# Reading a nanobody interface against hemerythrin, one substitution at a time

The starting design is a nanobody that lies across a methionine-rich helix of bacterial hemerythrin and the loop leading into it.

Target: MTPTELLKQEHRSIEEMLQVMEAVCKKLESGEQVSTDDLNNIVEFIKVFADKAHHGKEEDLLFVAMVDAGIPKEGGPVGMMLMEHDMGRNFVKGMGEAIQEYSSGNKEAATKIIENARNYASLLSNHIYKEDNILYPMADMHLSEDKQNELLGEFNIVQSEKIGNETYTRLLDTLNELKEKYLS

Starting design: EVQLQASGGGLVQAGGSLRLSCAASGSIDDIDSVAWYRQSPGKERELVAKSLNGFTKYADSVKGRFTISNDAAKNTVDLQMNSLKPEDTAVYYCNAESWKIVEDRGSFDGVWGQGTQVTVSS

Folding the sequences together gives this model.
């Protein structure tokens, strides 16, 4: 298994959460009440699984190796992906803030939850597609087998030490529970 | 095959405004991301503003003062610069990036325009 194959597996889980987010947005649009616990669990998955773990491995490890191997950063593909990560973080921040207002009784905050969640999903879907089909093949082509093995070892350390294996597993379990509740 | 040309620079007093324009030789509607960068003497080129997929991001130093926009009728990407400061003095460059994905094959294309000088006097 290569570093990019591991990251692609995580993309599949992130894409499932994006589907859950859209289903939640539809319920909010219809005026249905959505569990505050579910909303907070969605945001936790995004902040920890998608951002701290997944984007952290990219930003601190994979993208650094790609730039060292000659793939352009500013005005190039790595810089664009980093910018999209930052824009995604802003939508998640907006989502979290709107969820707090919604939980406090301001039901009009549902509009802000929907806007931020849909903007995040749109950005991330396109982002993942570009990584799967363009950026990760660039990495596979430019990085030696020895460098890829080194990166995979470092990815495992991020998962076991920075995130925690129990937390990583719990987040995937949470995703499965939310899928069962919101997706048919 | 897209070529970019930046224009609209010049000398302006602090507190003033300028509008930079980046003309494209191809349609800017086919471009995934457009951006403005700047480079001051002795410094690295830095991002000023970027527009991608209808979303915009600004460097903290220009947020609230600068606005990036597309003008499809003129085929330009514009940067409106208000409340200019001497620290904004730089050569400004536009950049366009596009991704092409056909089946399981894709490519990334990045294009830079020639720069336009902005000088903000105190």
């Amino acid at each position: 298994m290569t570093p990019t194959e591991l990251l692609k597996q995580e993309h599949r889980s992130i894409e499932e959460m994006l589907q859950v987010m859209e289903a939640v947005c539809k319920k909010l649009e219809s005026g249905e009440q959505v569990s505050t616990d579910d909303l907070n669990n969605i945001v936790e998955f995004i902040k920890v699984f998608a951002d701290k773990a997944h984007h952290g491995k990219e930003e601190d490890l994979l993208f650094v190796a790609m730039v060292d191997a000659g793939i352009p950063k500013e005005g190039g593909p790595v810089g664009m992906m980093l910018m999209e990560h930052d824009m995604g973080r802003n939508f998640v921040k907006g989502m979290g803030e709107a969820i707090q207002e919604y939980s406090s009784g301001n039901k009009e905050a549902a509009t802000k939850i929907i806007e931020n969640a849909r903007n995040y999903a749109s950005l991330l879907s396109n982002h993942i597609y570009k990584e799967d089909n363009i950026l990760y093949p660039m990495a596979d082509m430019h990085l030696s087998e020895d460098k890829q093995n080194e990166l995979l070892g470092e990815f495992n350390i991020v998962q076991s030490e920075k995130i925690g294996n129990e937390t990583y597993t719990r987040l995937l379990d949470t995703l499965n529970e939310l899928k069962e509740k919101y997706l048919s | 095959e897209v070529q970019l040309q930046a224009s609209g620079g010049g000398l302006v007093q602090a507190g003033g405004s300028l509008r930079l324009s980046c003309a494209a030789s191809g349609s800017i509607d086919d471009i995934d991301s457009v951006a403005w960068y700047r480079q001051s003497p002795g410094k690295e080129r830095e991002l000023v503003a970027k527009s991608l997929n209808g979303f915009t991001k600004y460097a903290d130093s220009v947020k609230g003062r600068f606005t990036i926009s597309n003008d499809a009728a003129k085929n330009t990407v514009d940067l409106q610069m208000n409340s200019l400061k001497p620290e904004d003095t730089a050569v400004y460059y536009c950049n366009a990036e596009s991704w092409k994905i056909v089946e399981d094959r894709g490519s990334f294309d990045g294009v830079w325009g020639q720069g336009t000088q902005v000088t903000v006097s105190s």

Residues are numbered sequentially along each chain, without an antibody numbering scheme. The binder's CDR2 covers the target's M80, M83 and M87, and its K57 forms a salt bridge with the target's D86. CDR3 reaches over the target's G75, G76 and P77 toward K130 and I134.

All structures and outcomes here are computed, with no laboratory measurement behind them.

## L to D at position 52

Problem: The binder's L52, in CDR2, rests against the target's M80, E84 and M87. Do you think L to D pushes affinity up or down?

Solution: Down, by prediction. D52 touches the target's M83 and E84 but loses M80 and M87. Giving up hydrophobic contact while placing a negative charge beside E84 probably explains the drop. L52 stays.

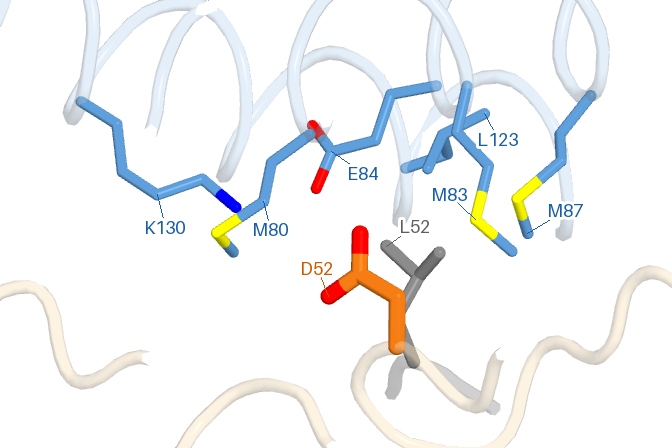
L to D at position 52 near the target's M80, E84 and M87, with the old side chain gray, the new one orange and target residues blue. Throughout, dashed lines are the polar contacts of just the one model drawn; the description keeps to bonds found in a majority of the models.

## K to H at position 50

Problem: The binder's K50, in CDR2, lies against the target's M83. True or false: K to H would boost affinity.

Solution: False; predicted affinity goes down. H50 still touches M83, so the contacts offer no clear explanation. A short, rigid ring may fit less well than lysine's flexible chain. K50 stays.

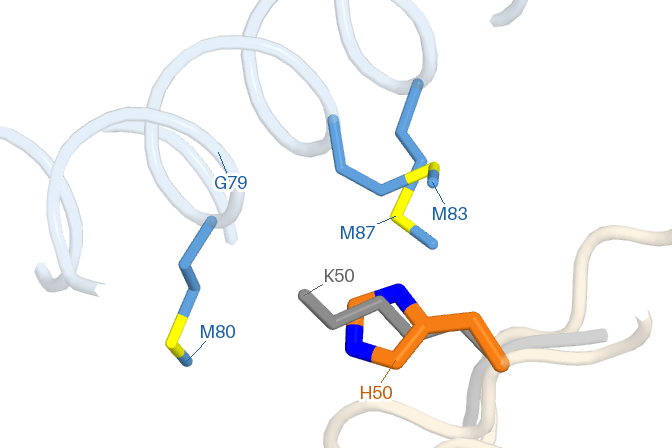
K to H at position 50, with the target's G79, M80, M83 and M87.

## T to A at position 56

Problem: The binder's T56, in CDR2, has no consistent contact with the target. Would the T to A variant bind better or worse than the best design so far?

Solution: Neither; it is predicted to bind about the same. A56 also stays clear of the target, which likely explains the indifference. The substitution is not kept.

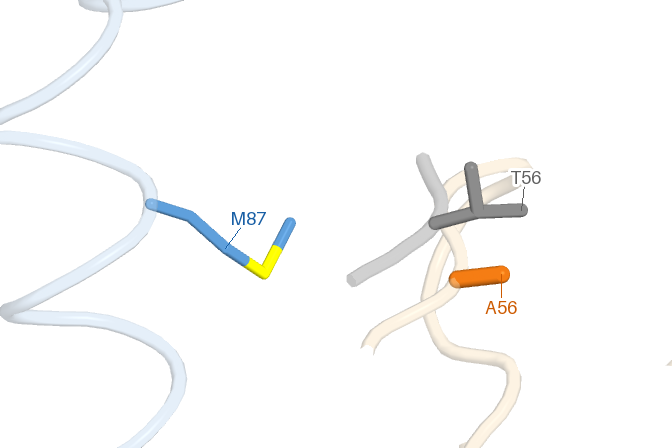
T to A at position 56, with the target's M87.

## N to Q at position 95

Problem: The binder's N95, at the base of CDR3, just grazes the target's G75. Is binding preserved, improved or reduced following N to Q?

Solution: Preserved, in the model. Q95 hydrogen-bonds to the backbone of G75, but the binder's K57 loses its salt bridge and I101 leaves the target's N133. Gains and losses may cancel, and N95 stays.

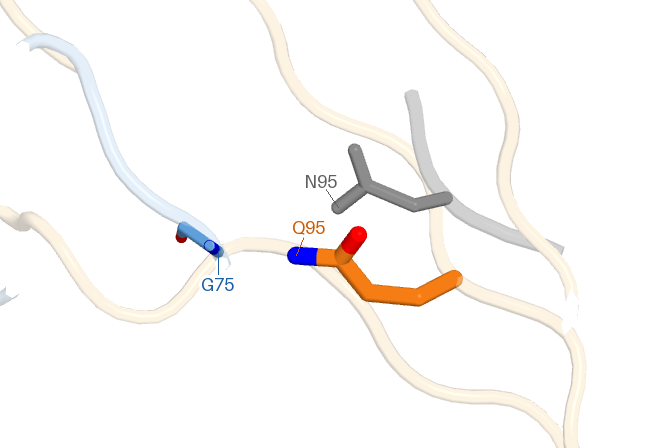
N to Q at position 95, with the target's G75.

## F to Y at position 55

Problem: The binder's F55, in CDR2, sits against the target's M87, F91 and N119. Would F to Y compromise the binder's hold?

Solution: Unlikely; the hold is predicted to tighten. Y55 lies against the target's M83 and M87 and hydrogen-bonds to N90. Tyrosine plausibly suits this spot because it keeps a ring for the methionines while offering a hydroxyl to a polar neighbor. This becomes the best design so far.

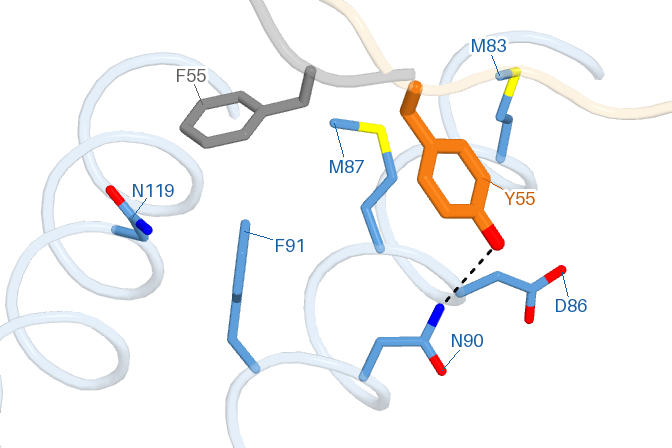
F to Y at position 55, with the target's M83, M87, N90 and F91.

## E to A at position 97

Problem: The binder's E97, in CDR3, touches the target's G75, G76 and M80 and hydrogen-bonds to the backbone of G76. What is your guess: does E to A move affinity up or down?

Solution: Up, the model predicts, although A97 only brushes M80. Burying a carboxylate among glycines and a methionine means stripping away its water, which may cost more than the hydrogen bond repays. A97 joins Y55 in the best design so far.

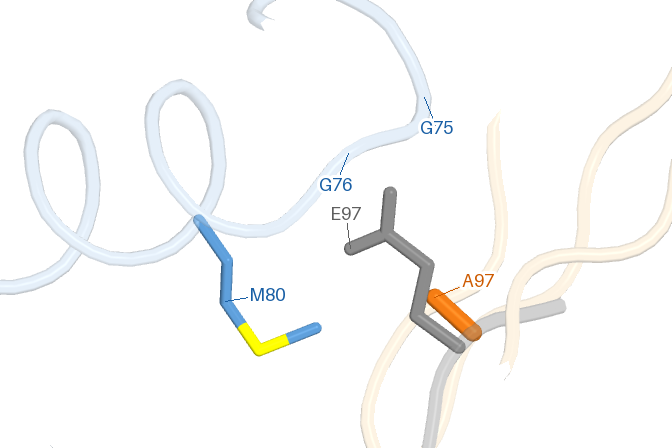
E to A at position 97, with the target's G75, G76 and M80.

## L to K at position 52

Problem: The binder's L52, in CDR2, now contacts the target's M80, M83, E84 and M87. True or false: L to K would raise affinity.

Solution: False; predicted affinity falls sharply. K52 forms a salt bridge with E84, but it sits near the target's positive K130 and loses M80 and M83. Since both charges fare worse here, leucine's hydrophobic fit among the methionines seems to be what matters. L52 stays.

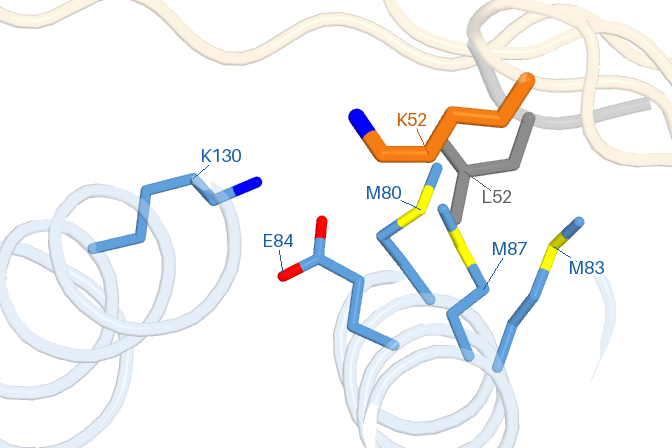
L to K at position 52, with the target's M80, M83, E84, M87 and K130.

## W to D at position 99

Problem: The binder's W99, in CDR3, nestles against the target's P77, M80, M81, K130 and I134. Would the W to D variant bind better or worse than the best design so far?

Solution: Far worse, by prediction, and the model cannot settle on a reliable placement for the binder. A small, charged side chain presumably cannot replace a broad ring in this largely hydrophobic site, even with K130 nearby. W99 stays.

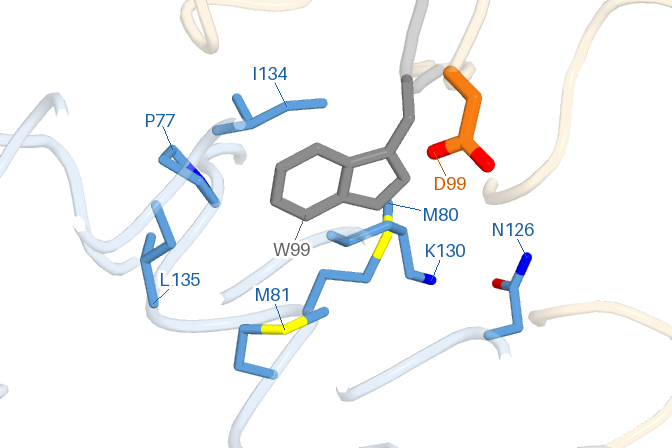
W to D at position 99, overlaid on the earlier design's pose, with the target's P77, M80, M81, K130 and I134.

## G to E at position 110

Problem: The binder's G110, in CDR3, makes glancing contact with the target's G75. Does G to E preserve, improve or reduce binding?

Solution: It reduces predicted binding. E110 merely skims G75 and G76, and the binder's Y55 loses contact with the target's F91. Glutamate may bring bulk and charge to the target's glycine loop without finding a partner. G110 stays.

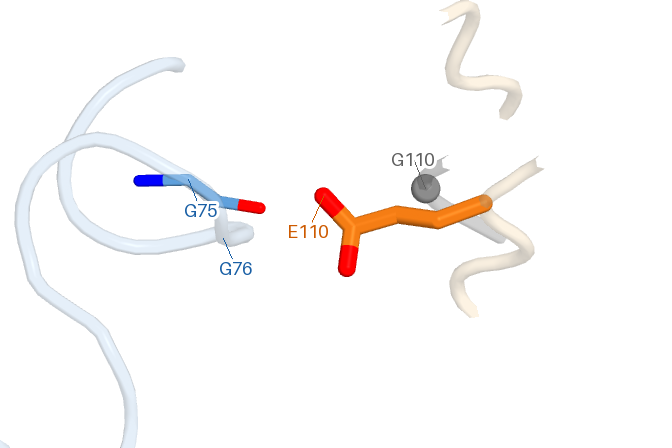
G to E at position 110, with the target's G75 and G76.

## F to V at position 108

Problem: The binder's F108, in CDR3, leans on the target's G76, P77 and M80. Is F to V likely to loosen the binder's hold?

Solution: No; the modelled hold tightens. V108 meets a different patch, the target's I71, P72 and M138. The binder's V102 also gains contact with the target's I134, and K50 hydrogen-bonds to the backbone of the target's G79. The smaller side chain may let CDR3 settle more comfortably. V108 joins Y55 and A97 in the best design so far.

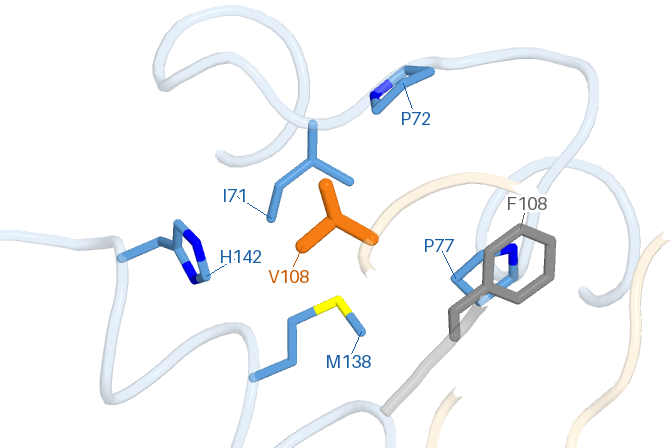
F to V at position 108, with the old binder overlaid on the new pose beside the target's I71, P72, P77 and M138.

## D to V at position 32

Problem: The binder's D32, in CDR1, only lightly touches the target's M80. Would you expect D to V to send affinity up or down?

Solution: Down steeply, by prediction, with no dependable pose for the complex. So faint a contact does not explain the loss, though aspartate might help shape the binder's own loop. D32 stays.

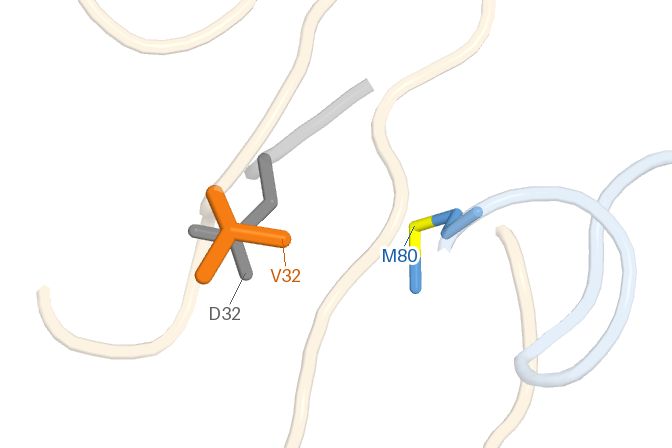
D to V at position 32, with the target's M80.

## V to T at position 108

Problem: The binder's V108, in CDR3, fits against the target's I71, P72 and M138. True or false: V to T would strengthen binding.

Solution: False; predicted affinity stays about level. T108 keeps I71 and M138, though not P72. Threonine shares valine's compact, branched shape, so size may matter more here than strict hydrophobicity. V108 stays.

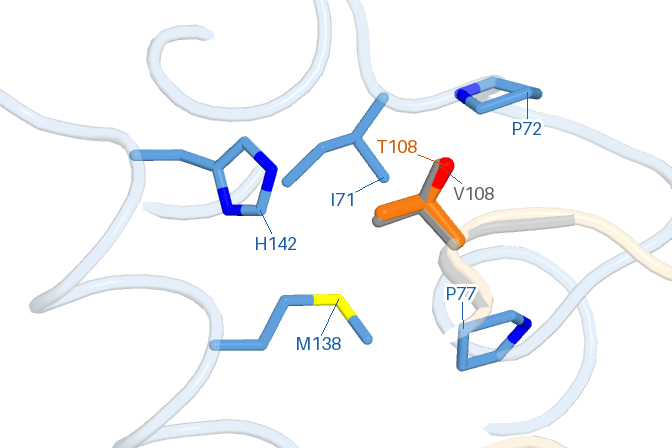
V to T at position 108, with the target's I71, P72 and M138.

## D to E at position 109

Problem: The binder's D109, in CDR3, rests on the target's P72. Would the D to E variant bind better or worse than the best design so far?

Solution: Far worse, according to the model. E109 has no lasting contact with the target. The binder's N95 loses its hydrogen bond to the target's G75, A97 leaves the target's M80, and V108 picks up the target's G76 and P77. The charge is unchanged, so the extra length may be disturbing how CDR3 sits. D109 stays.

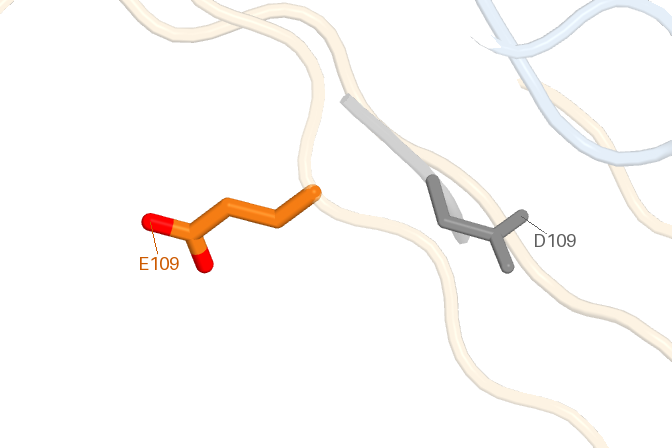
D to E at position 109, with the old binder overlaid on the new pose and no target residue near enough to draw.

## D to Q at position 109

Problem: The binder's D109 again starts against the target's P72. Is binding preserved, improved or reduced following D to Q?

Solution: Greatly reduced, by prediction. Q109 also loses touch with the target, and the binder's N95, A97 and V108 change much as they do with glutamate. A longer side chain fares badly whether charged or neutral, suggesting that the loop depends on aspartate's short geometry. D109 stays.

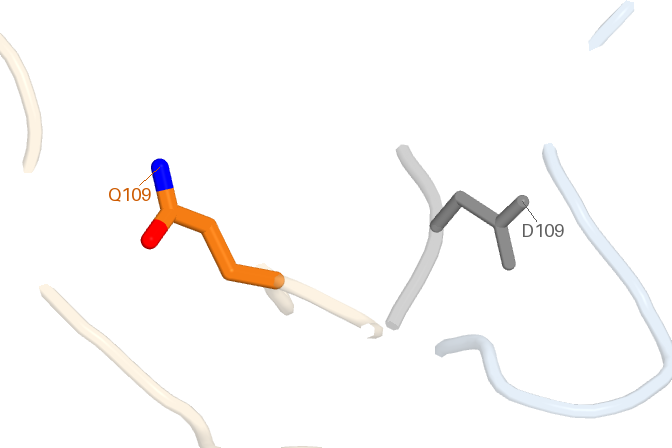
D to Q at position 109, with the old binder overlaid on the new pose and no target residue within drawing range.

## N to Y at position 53

Problem: The binder's N53, in CDR2, just reaches the target's E84. Would N to Y weaken the binder's hold?

Solution: Unlikely; the predicted hold stays about the same. Y53 lies against E84 and hydrogen-bonds to both it and the target's K130, while the binder's V102 loses the target's I134. The new bonds may add little because water already satisfies such charged groups. N53 stays.

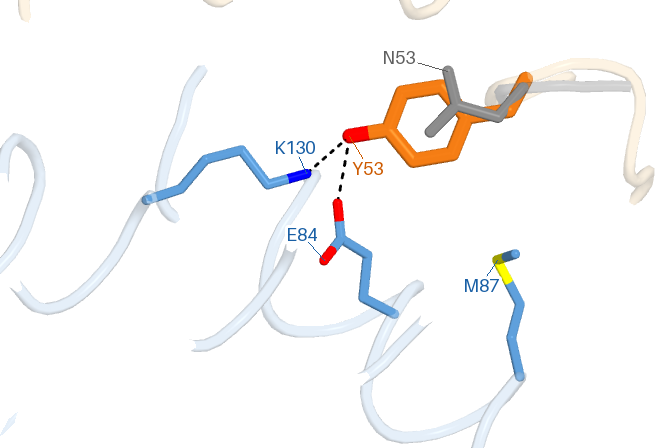
N to Y at position 53, with the target's E84, M87 and K130.

## What this target wants from a binder

The best design overall carries F to Y at position 55, E to A at position 97 and F to V at position 108. It is predicted to bind far better than the starting design, with a confidently modelled interface.

Final design: EVQLQASGGGLVQAGGSLRLSCAASGSIDDIDSVAWYRQSPGKERELVAKSLNGYTKYADSVKGRFTISNDAAKNTVDLQMNSLKPEDTAVYYCNAASWKIVEDRGSVDGVWGQGTQVTVSS

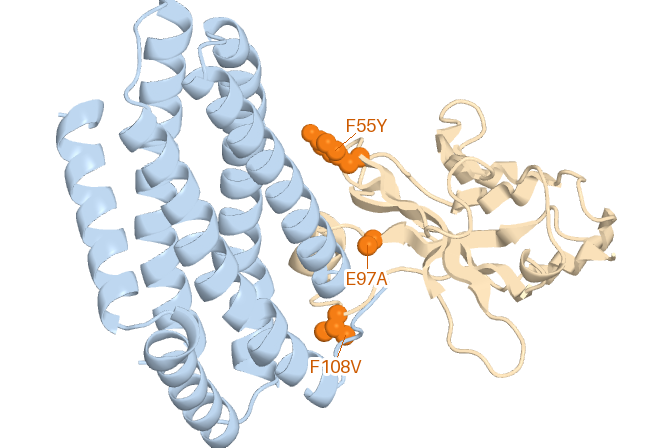
The whole final complex, with the target pale blue, the binder pale orange and the side chains that differ from the start as orange spheres.

The predictions favor hydrophobic cover for the target's methionines: leucine at binder position 52, tryptophan at 99 and tyrosine at 55. In the final model, Y55 rests on the target's M87 and F91, without its earlier hydrogen bond to N90. The binder's K50 and K57 both lie against the target's M83, with K50 bonding to the backbone of G79 and K57 pairing with D86.

Around the target's loop from I71 to G76, the predictions favor small binder residues: alanine at 97, valine or threonine at 108, aspartate at 109 and glycine at 110, whose backbone hydrogen-bonds to G75. They also favor keeping the binder's D32, while the substitutions tried at 53, 56 and 95 make little difference.

They disfavor charge at binder position 52, histidine at 50, aspartate at 99, glutamate at 97 or 110, and a longer side chain at 109. In these models, a close, uncharged fit over the methionines appears to count for more than an added hydrogen bond or salt bridge.